The target was guanosine-3',5'-bis(diphosphate) 3'-pyrophosphohydrolase from Pseudomonadota.

Target sequence: MATAKLAEQLAIERHYGQFDKAGEPYIKHPERVANAVNTPEEKMAAWMHDLIEDTDTTADELLKLGFPVTVVDAILSLTKRPGESRVSAAHRTAANRIGVAVKLADVADNMNLDRLPQVTEKDLARLEEYKQVKLILEDAKVNRWNNFQ

Starting minibinder, 65 residues: GDERVNEADLSDEERKEYRRKRDEEIRKRLSKVLGRPYEDGLDEFLDSLSDDEFFELMHKVVLGQ

In silico complex, binder last:
């Protein structure tokens, strides 16, 4: 079975050459998200949560590498579909316990505007959308997943 | 996530400048980690590394550890 260390290694490899809007290596985002979650499966999903969306990585490849179905399902719940709004995707993520934990950490990281060289109106609009996503996921955490650990 | 530079959203001129700055930053970090300036033969050296050695190098280059 694959480990959180393998997930970290794969994420570093696949995000290589990708940079954020502040000019830092993009991999620092999955790293911060992974550090904000607790269980090994949450950390695997956190390291890899953008792999399907932002690289040529597939769910089948992750299964063949030995990642648990629970982790791969969480990553799929975290992967936006074409044309899907952040709110619609959040409701889909809300149905996955690991997805909720990872997406809350992801949203918290994305809502940190201090890393941006300049805050635009587009960034402020995105922040408002993230607030809605956070409310959906916090509701799911408390009301759907509170008693299932 | 949303903070990643998506090259598809960039004009041709913006994409060229992004890639130039990206390559320059990677080269600077690599030179710093290896303690040597970039020069001919670096690609062959990198290709000679085992998977574990390459991972440890790239970890230092992109995460600074």
């Amino acid at each position: 079975m694959a480990t959180a260390k393998l997930a970290e290694q794969l994420a570093i490899e696949r995000h290589y050459g990708q940079f954020d809007k502040a000019g830092e290596p993009y991999i620092k985002h999955p790293e911060r998200v992974a550090n904000a979650v607790n269980t090994p499966e949450e950390k695997m999903a956190a390291w890899m949560h953008d792999l399907i969306e932002d690289t040529d990585t597939t769910a089948d490849e992750l299964l063949k590498l030995g990642f648990p179905v629970t982790v791969v399902d969480a990553i799929l719940s975290l992967t936006k579909r074409p044309g899907e709004s952040r709110v619609s995707a959040a409701h889909r993520t809300a149905a996955n316990r690991i997805g909720v934990a990872v997406k809350l950490a992801d949203v918290a990281d994305n809502m940190n505007l201090d890393r941006l060289p300049q805050v635009t109106e587009k960034d402020l609009a995105r922040l408002e959308e993230y607030k809605q996503v956070k409310l959906i996921l916090e509701d799911a955490k408390v009301n759907r997943w509170n008693n299932f650990q | 996530g949303d903070e990643r530079v998506n090259e598809a959203d960039l004009s041709d001129e913006e994409r060229k400048e992004y890639r130039r700055k990206r390559d320059e930053e990677i080269r600077k970090r690599l030179s710093k980690v290896l303690g040597r300036p970039y020069e001919d033969g670096l690609d062959e050296f990198l290709d000679s590394l085992s998977d574990d050695e390459f991972f440890e190098l790239m970890h230092k280059v992109v995460l600074g550890q």

Every structure and effect I describe was computed, and none was confirmed by experiment.

The first variant was F55Y, in the binder's third helix, where the phenylalanine lay against target K5, Q9 and I12. The mutation increased the predicted affinity and was kept. Tyrosine held on to the same neighbours and added a hydrogen bond to target K5, so its hydroxyl probably supplied a polar contact at no cost in packing.

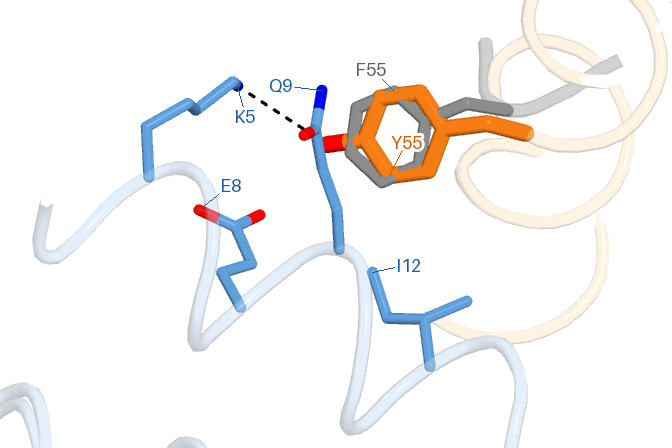
F55Y beside target K5, E8, Q9 and I12, with the old side chain gray, the new one orange and target residues blue. Here and below, any dashes link polar atoms that lie close in one sampled model; the text counts only contacts that most of the models share.

Next came R4V+Y55T+V62E. In the binder's opening loop, R4 touched target Q18 and Y26 and formed a salt bridge with target D54. In the third helix, Y55 held the patch just described, and V62 met target P25 and I27. This variant was predicted to be a better binder than the best design so far, and replaced it. Valine lost the salt bridge and threonine retained only target Q9, but E62 added contact with target Y16 and a hydrogen bond to the backbone of G17. Binder D52 and F54 also reached target Q9 and I12, respectively. These additions may have outweighed the losses, though no single mutation could be credited.

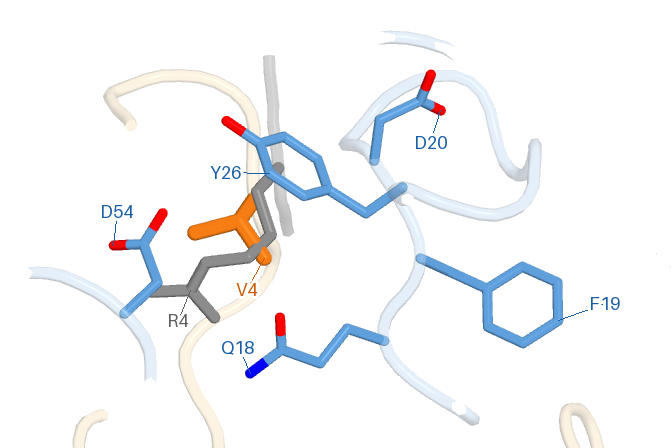
R4V beside target Q18, Y26 and D54.

E3Q+R29L+E62R altered that new glutamate and two other charged residues. Binder E3 paired with target K21 through the backbone and with R126 through its charge, while R29, in the first helix, bridged to target E24 and touched P25. The way I read the prediction, this was a large loss for binding. The binder could not be placed reliably, so I could only suspect that the removed or reversed charges mattered.

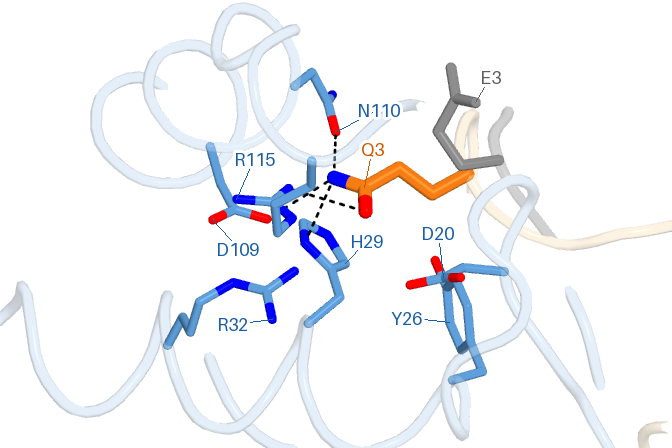
E3Q among target D20, Y26, R32, D109 and R115.

In V5A+T55D+E62F, the binder's loop valine had shared a backbone hydrogen bond with target F19 and leaned on K21. Binder T55 had touched target Q9, and E62 the site around target G17 and P25. The variant was predicted to engage the target far less tightly than the best design so far. No trustworthy arrangement emerged, leaving no contacts to explain why.

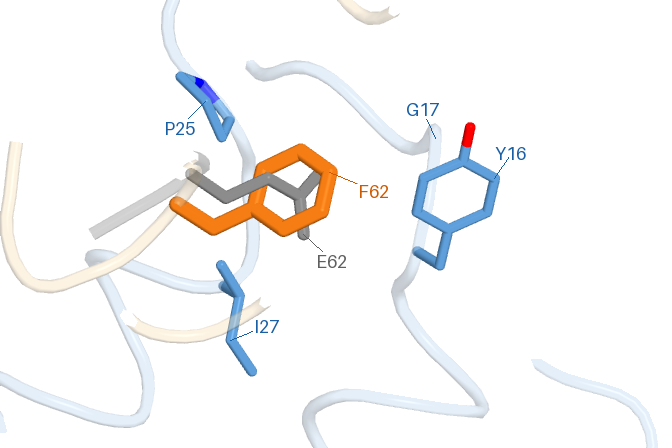
E62F near target Y16, G17, P25 and I27.

E3M+E62D+L63F changed binder E3, the partner of target R126, and E62, bonded to target G17, along with L63, which rested on target I27, K28 and E31. The predicted change in binding was a decrease. Methionine traded the salt bridge for contact with target K21 and L116, and phenylalanine kept the leucine's neighbours. Aspartate, probably too short, missed target Y16 and G17, and binder H59 lost its hydrogen bond to target E8. Any of these losses could have contributed.

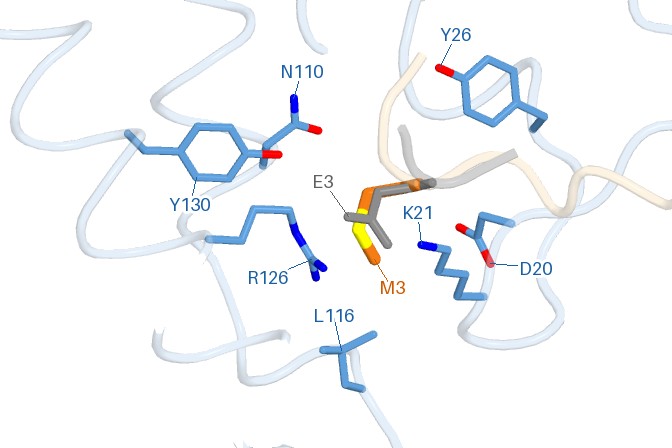
E3M beside target K21, L116 and R126.

E3D+T55Y shortened the binder's acid facing target R126 and replaced the threonine that touched only target Q9. The computed consequence for complex formation was a gain, and both mutations went forward. Aspartate preserved the backbone bond and salt bridge. Tyrosine hydrogen-bonded to target K5 and E8 and lay across E8, Q9 and I12, while binder H59 and L63 took over from F54 and M58 against target I12. Fuller coverage of this target helix seemed the likely reason.

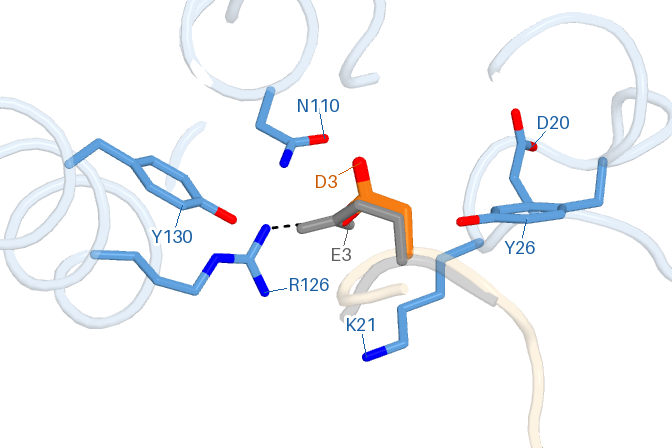
E3D beside target K21, R126 and Y130.

Then came V4R+Y38F+F54Y. Binder V4 touched target Q18 and Y26, Y38 sat in a loop with no lasting target contact, and F54, in the third helix, met target E13 and Y16. Together the mutations raised the predicted affinity, making this the best design so far. Arginine restored the salt bridge to target D54, and binder D2 gained one to target R126. Those charge pairs may have compensated for binder Y54 and E62 leaving target Y16, and for the lost bond to target G17.

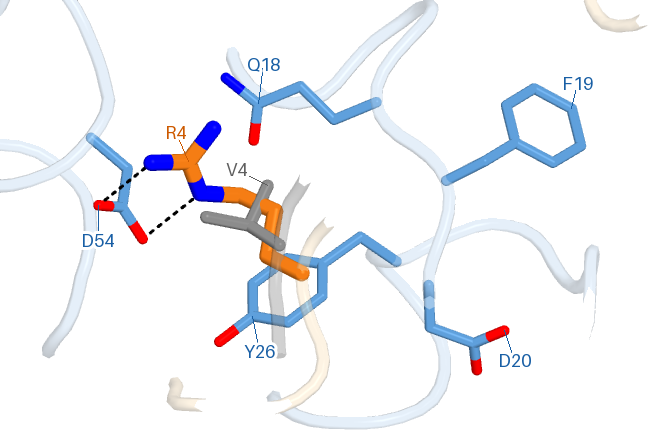
V4R beside target Q18, Y26 and D54.

R4M+R29Y removed the binder arginines that paired with target D54 and E24. In the prediction it looked like a far worse binder than the best design so far, with no dependable position on the target. Neither replacement carried a charge to complement those acids, a plausible cause that I could not assign to either site.

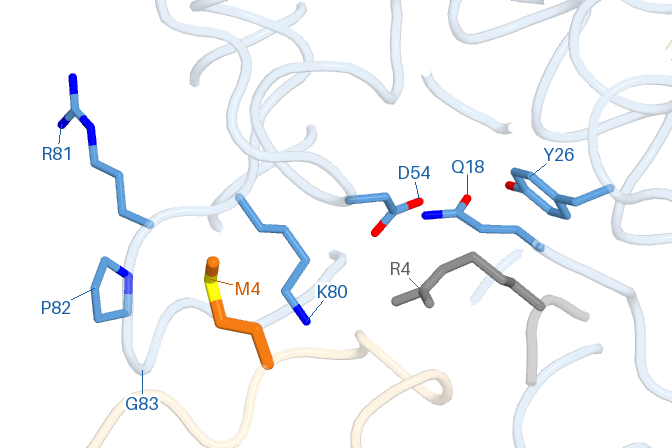
R4M near target Q18, Y26 and D54.

D3A+Y54Q+E62P replaced the binder's aspartate at target R126, its tyrosine at target E13 and its glutamate at target P25 and I27. As I saw it, the model showed a heavy loss for binding. The complex was too uncertain to inspect. Proline may have disturbed the end of the third helix, though the other mutations could also have hurt.

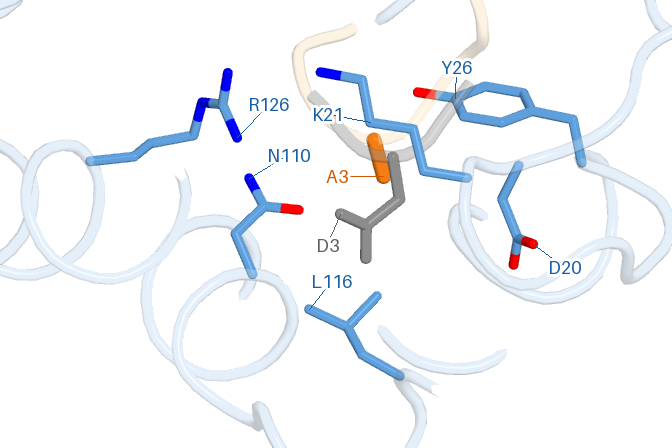
D3A beside target D20, K21 and R126.

In V5I+L46K, binder V5 had lain along target F19, D20 and K21, and L46, in the second helix, against target Y16. The binder bearing these mutations was expected to hold the target much less tightly, and its placement was unresolved. A bulkier loop residue or a charge at a hydrophobic contact might have been responsible.

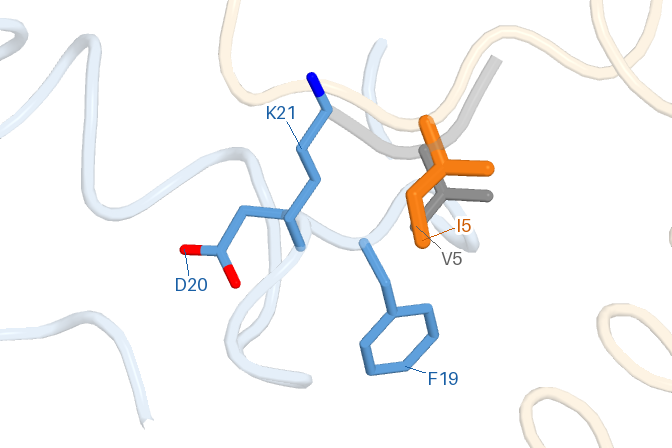
V5I beside target F19, D20 and K21.

D3E, on its own, lengthened the binder residue paired with target K21 and R126. Predicted binding was about unchanged, and D3 stayed. Glutamate kept the backbone bond but bridged to target R32 and R115 instead, close to the like charges of target D20 and D109. Either acid apparently served, which suggested that T55Y had driven the earlier gain from E3D+T55Y.

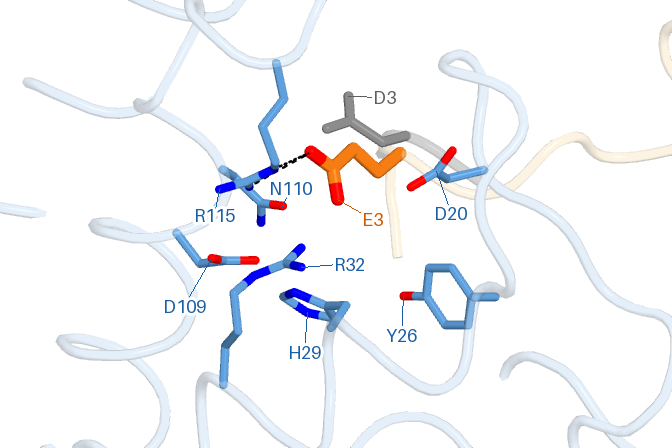
D3E among target D20, R32, D109 and R115.

D3N+R22E+L42Y neutralized the same aspartate and changed two helical residues. Binder R22 lay on target G17 and F19, hydrogen-bonding to the G17 backbone, and binder L42 grazed target Y16. For complex formation, the predicted result was a large loss. Asparagine gave up the salt bridge, glutamate gave up the hydrogen bond, and tyrosine remained peripheral. Binder D2 also lost its bridge to target R126, and I26 its contact with target Y16, so the damage may have spread beyond the mutated sites.

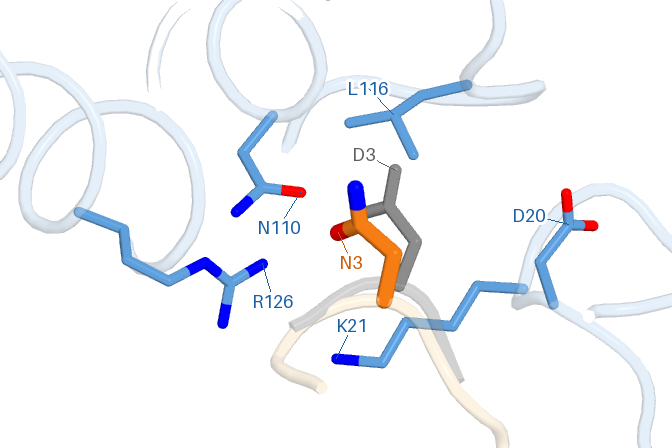
D3N beside target K21, N110 and R126.

D3Y+R22I+L42V revisited those binder positions, with the same starting contacts. These changes left the predicted affinity about where it was and were not kept. Tyrosine exchanged the salt bridge for packing against target N110 and L116 and a hydrogen bond to the N110 backbone. Isoleucine still covered target G17 and F19, and valine only brushed Y16. Thus neither the D3 salt bridge nor the R22 hydrogen bond seemed indispensable, perhaps because the tyrosine's contacts compensated.

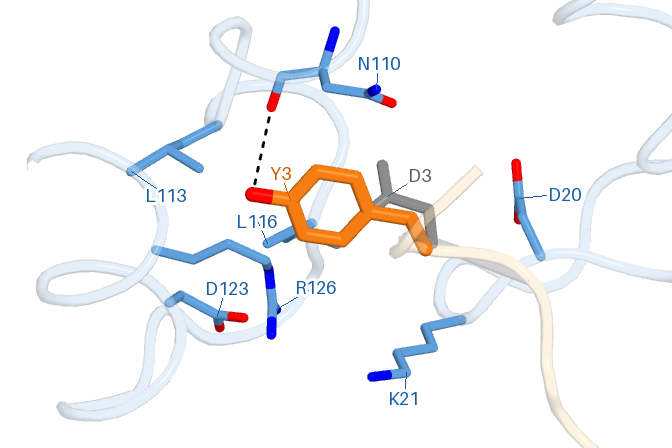
D3Y beside target K21, N110, L116 and R126.

D3F+Y54A+H59R changed the aspartate again, together with binder Y54, on target E13, and binder H59, on target I12. It was modelled as a worse binder than the best design so far. Phenylalanine met target R115 and L116 without the hydrogen bond tyrosine had made, arginine stayed on I12, and alanine had no consistent partner. Binder I26 and L46 both left target Y16, although E62 regained it and the bond to G17. Thinner packing around target E13 and Y16 was one possible cause.

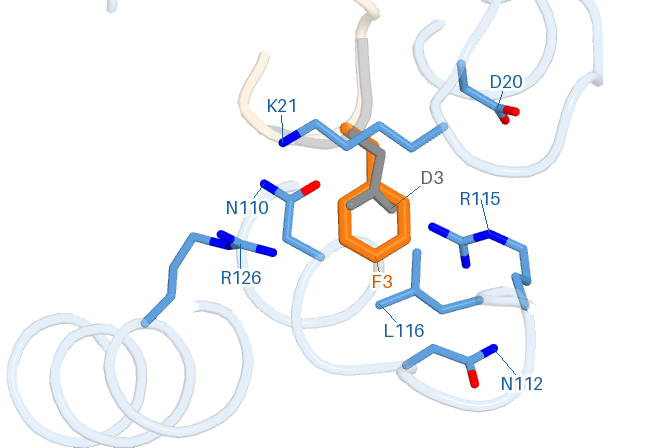
D3F beside target K21, R115 and L116.

In Y18F+E62Y+L63R, the binder's first-helix Y18 had rested on target F19 and hydrogen-bonded to its backbone. Binder E62 had touched target P25 and I27, and L63 target I12, I27, K28 and E31. I read the computed result as a severe loss for binding. Without a credible complex, I could not distinguish the missing hydroxyl from the added bulk and positive charge near target I27 and K28.

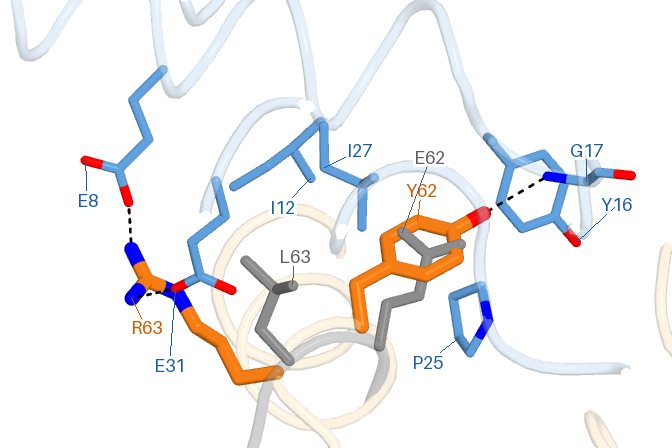
E62Y and L63R near target I12, P25, I27 and E31.

D3E+R4I+Y55W changed the binder's partners for target R126 and D54, plus the tyrosine bonded to target K5 and E8. Its modelled grip on the target was far weaker than that of the best design so far. Glutamate kept its salt bridge, but isoleucine could not form one, tryptophan touched only target Q9, and binder D2 parted from target R126. Since D3E alone had been neutral, suspicion fell on the other two mutations.

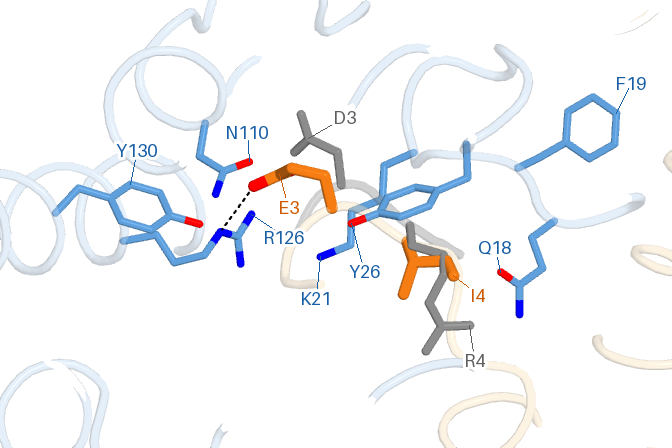
R4I and D3E beside target Q18, K21, Y26 and R126.

D3L+R4P+Y55F put nonpolar residues at those same salt-bridging and hydrogen-bonding sites. Predicted binding fell sharply. Phenylalanine retained the packing without the hydrogen bonds. Both mutated loop positions lost their salt bridges, and position 3 lost its backbone pairing with target K21. Binder G1 and D2 also lost hydrogen bonds to target Y26 and Y130, respectively. Proline may have distorted the loop, but its effect was not isolated.

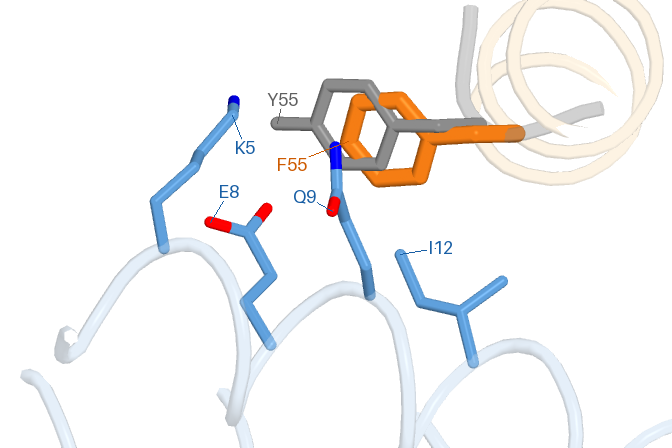
Y55F beside target K5, E8, Q9 and I12.

R4W+D43F+Y55Q replaced the binder's arginine at target D54, a second-helix aspartate that skimmed target Y16, and the tyrosine spanning target K5 to I12. The expected effect on complex formation was a major loss. The model settled on no reliable arrangement, so giving up the arginine's charge and the tyrosine's ring together was only a tentative explanation.

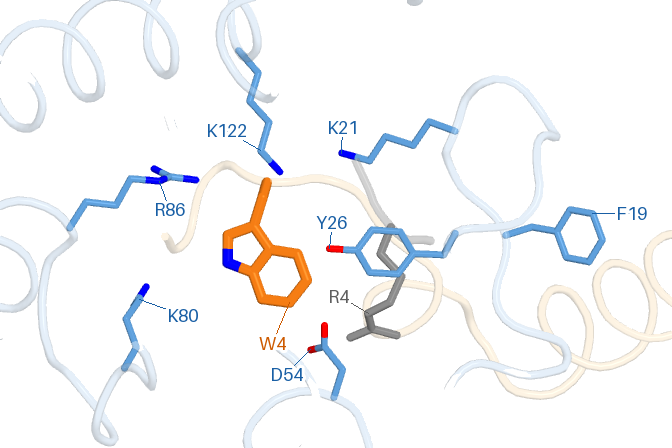
R4W near target Y26, D54 and R86.

E25L changed a residue in the binder's first helix that lay against target F19. It did not appreciably alter the predicted affinity and was not adopted. Leucine made the same contact, while binder R29 slipped off target P25. This position probably offered F19 a surface that needed no charge.

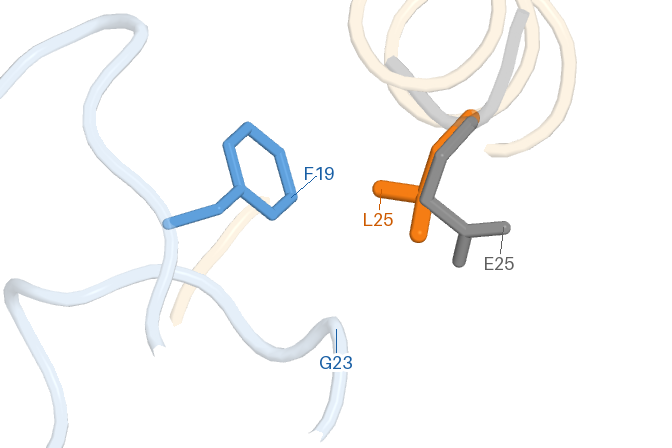
E25L beside target F19 and G23.

The best design overall was therefore the one produced by V4R+Y38F+F54Y. Relative to the start it carried E3D+Y38F+F54Y+F55Y+V62E, and it was predicted to bind far better, with a confidently modelled interface.

Final sequence: GDDRVNEADLSDEERKEYRRKRDEEIRKRLSKVLGRPFEDGLDEFLDSLSDDEYYELMHKVELGQ

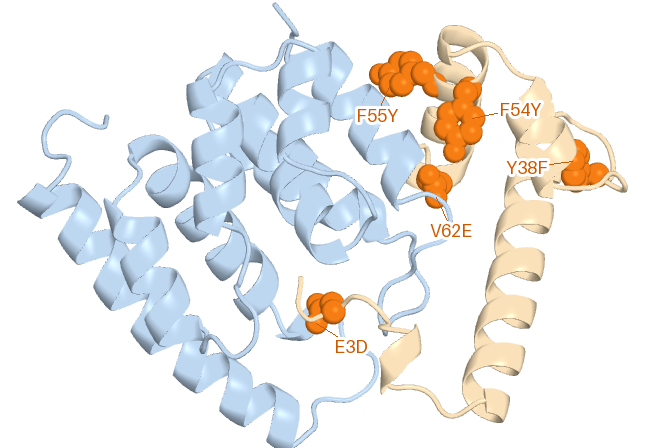
The final complex, with the target pale blue, the binder pale orange and side chains that differ from the start as orange spheres.

What did this target want? The predictions favored an opening loop whose backbone bonded to target F19, K21, Y26 and D50, with complementary charges alongside: binder D2 facing target R86 and R126, and binder R4 facing target D54. Valine at position 4 did appear in one improved combination, but methionine, isoleucine, proline and tryptophan appeared only in much poorer ones. Position 3 accepted either acid, or tyrosine in one combination.

On the helices, the predictions favored covering target F19 and Y16 with binder Y18, R22, I26, L46 and M58, and retaining R29 opposite target E24. Binder position 25 took glutamate or leucine about equally well. The clearest preference was for tyrosine at binder position 55, combining ring packing with hydrogen bonding. Nearby, the favored design had an aromatic residue at 54 against target E13, histidine at 59 against target I12, and glutamate at 62 and leucine at 63 around target I27.

The predictions argued against breaking the loop's backbone pairing, introducing proline at binder positions 4 or 62, placing an acid at 22, or adding positive charge at 46, 62 or 63. Those warnings all came from combined mutations, so they were less certain for any one residue than the preference for Y55.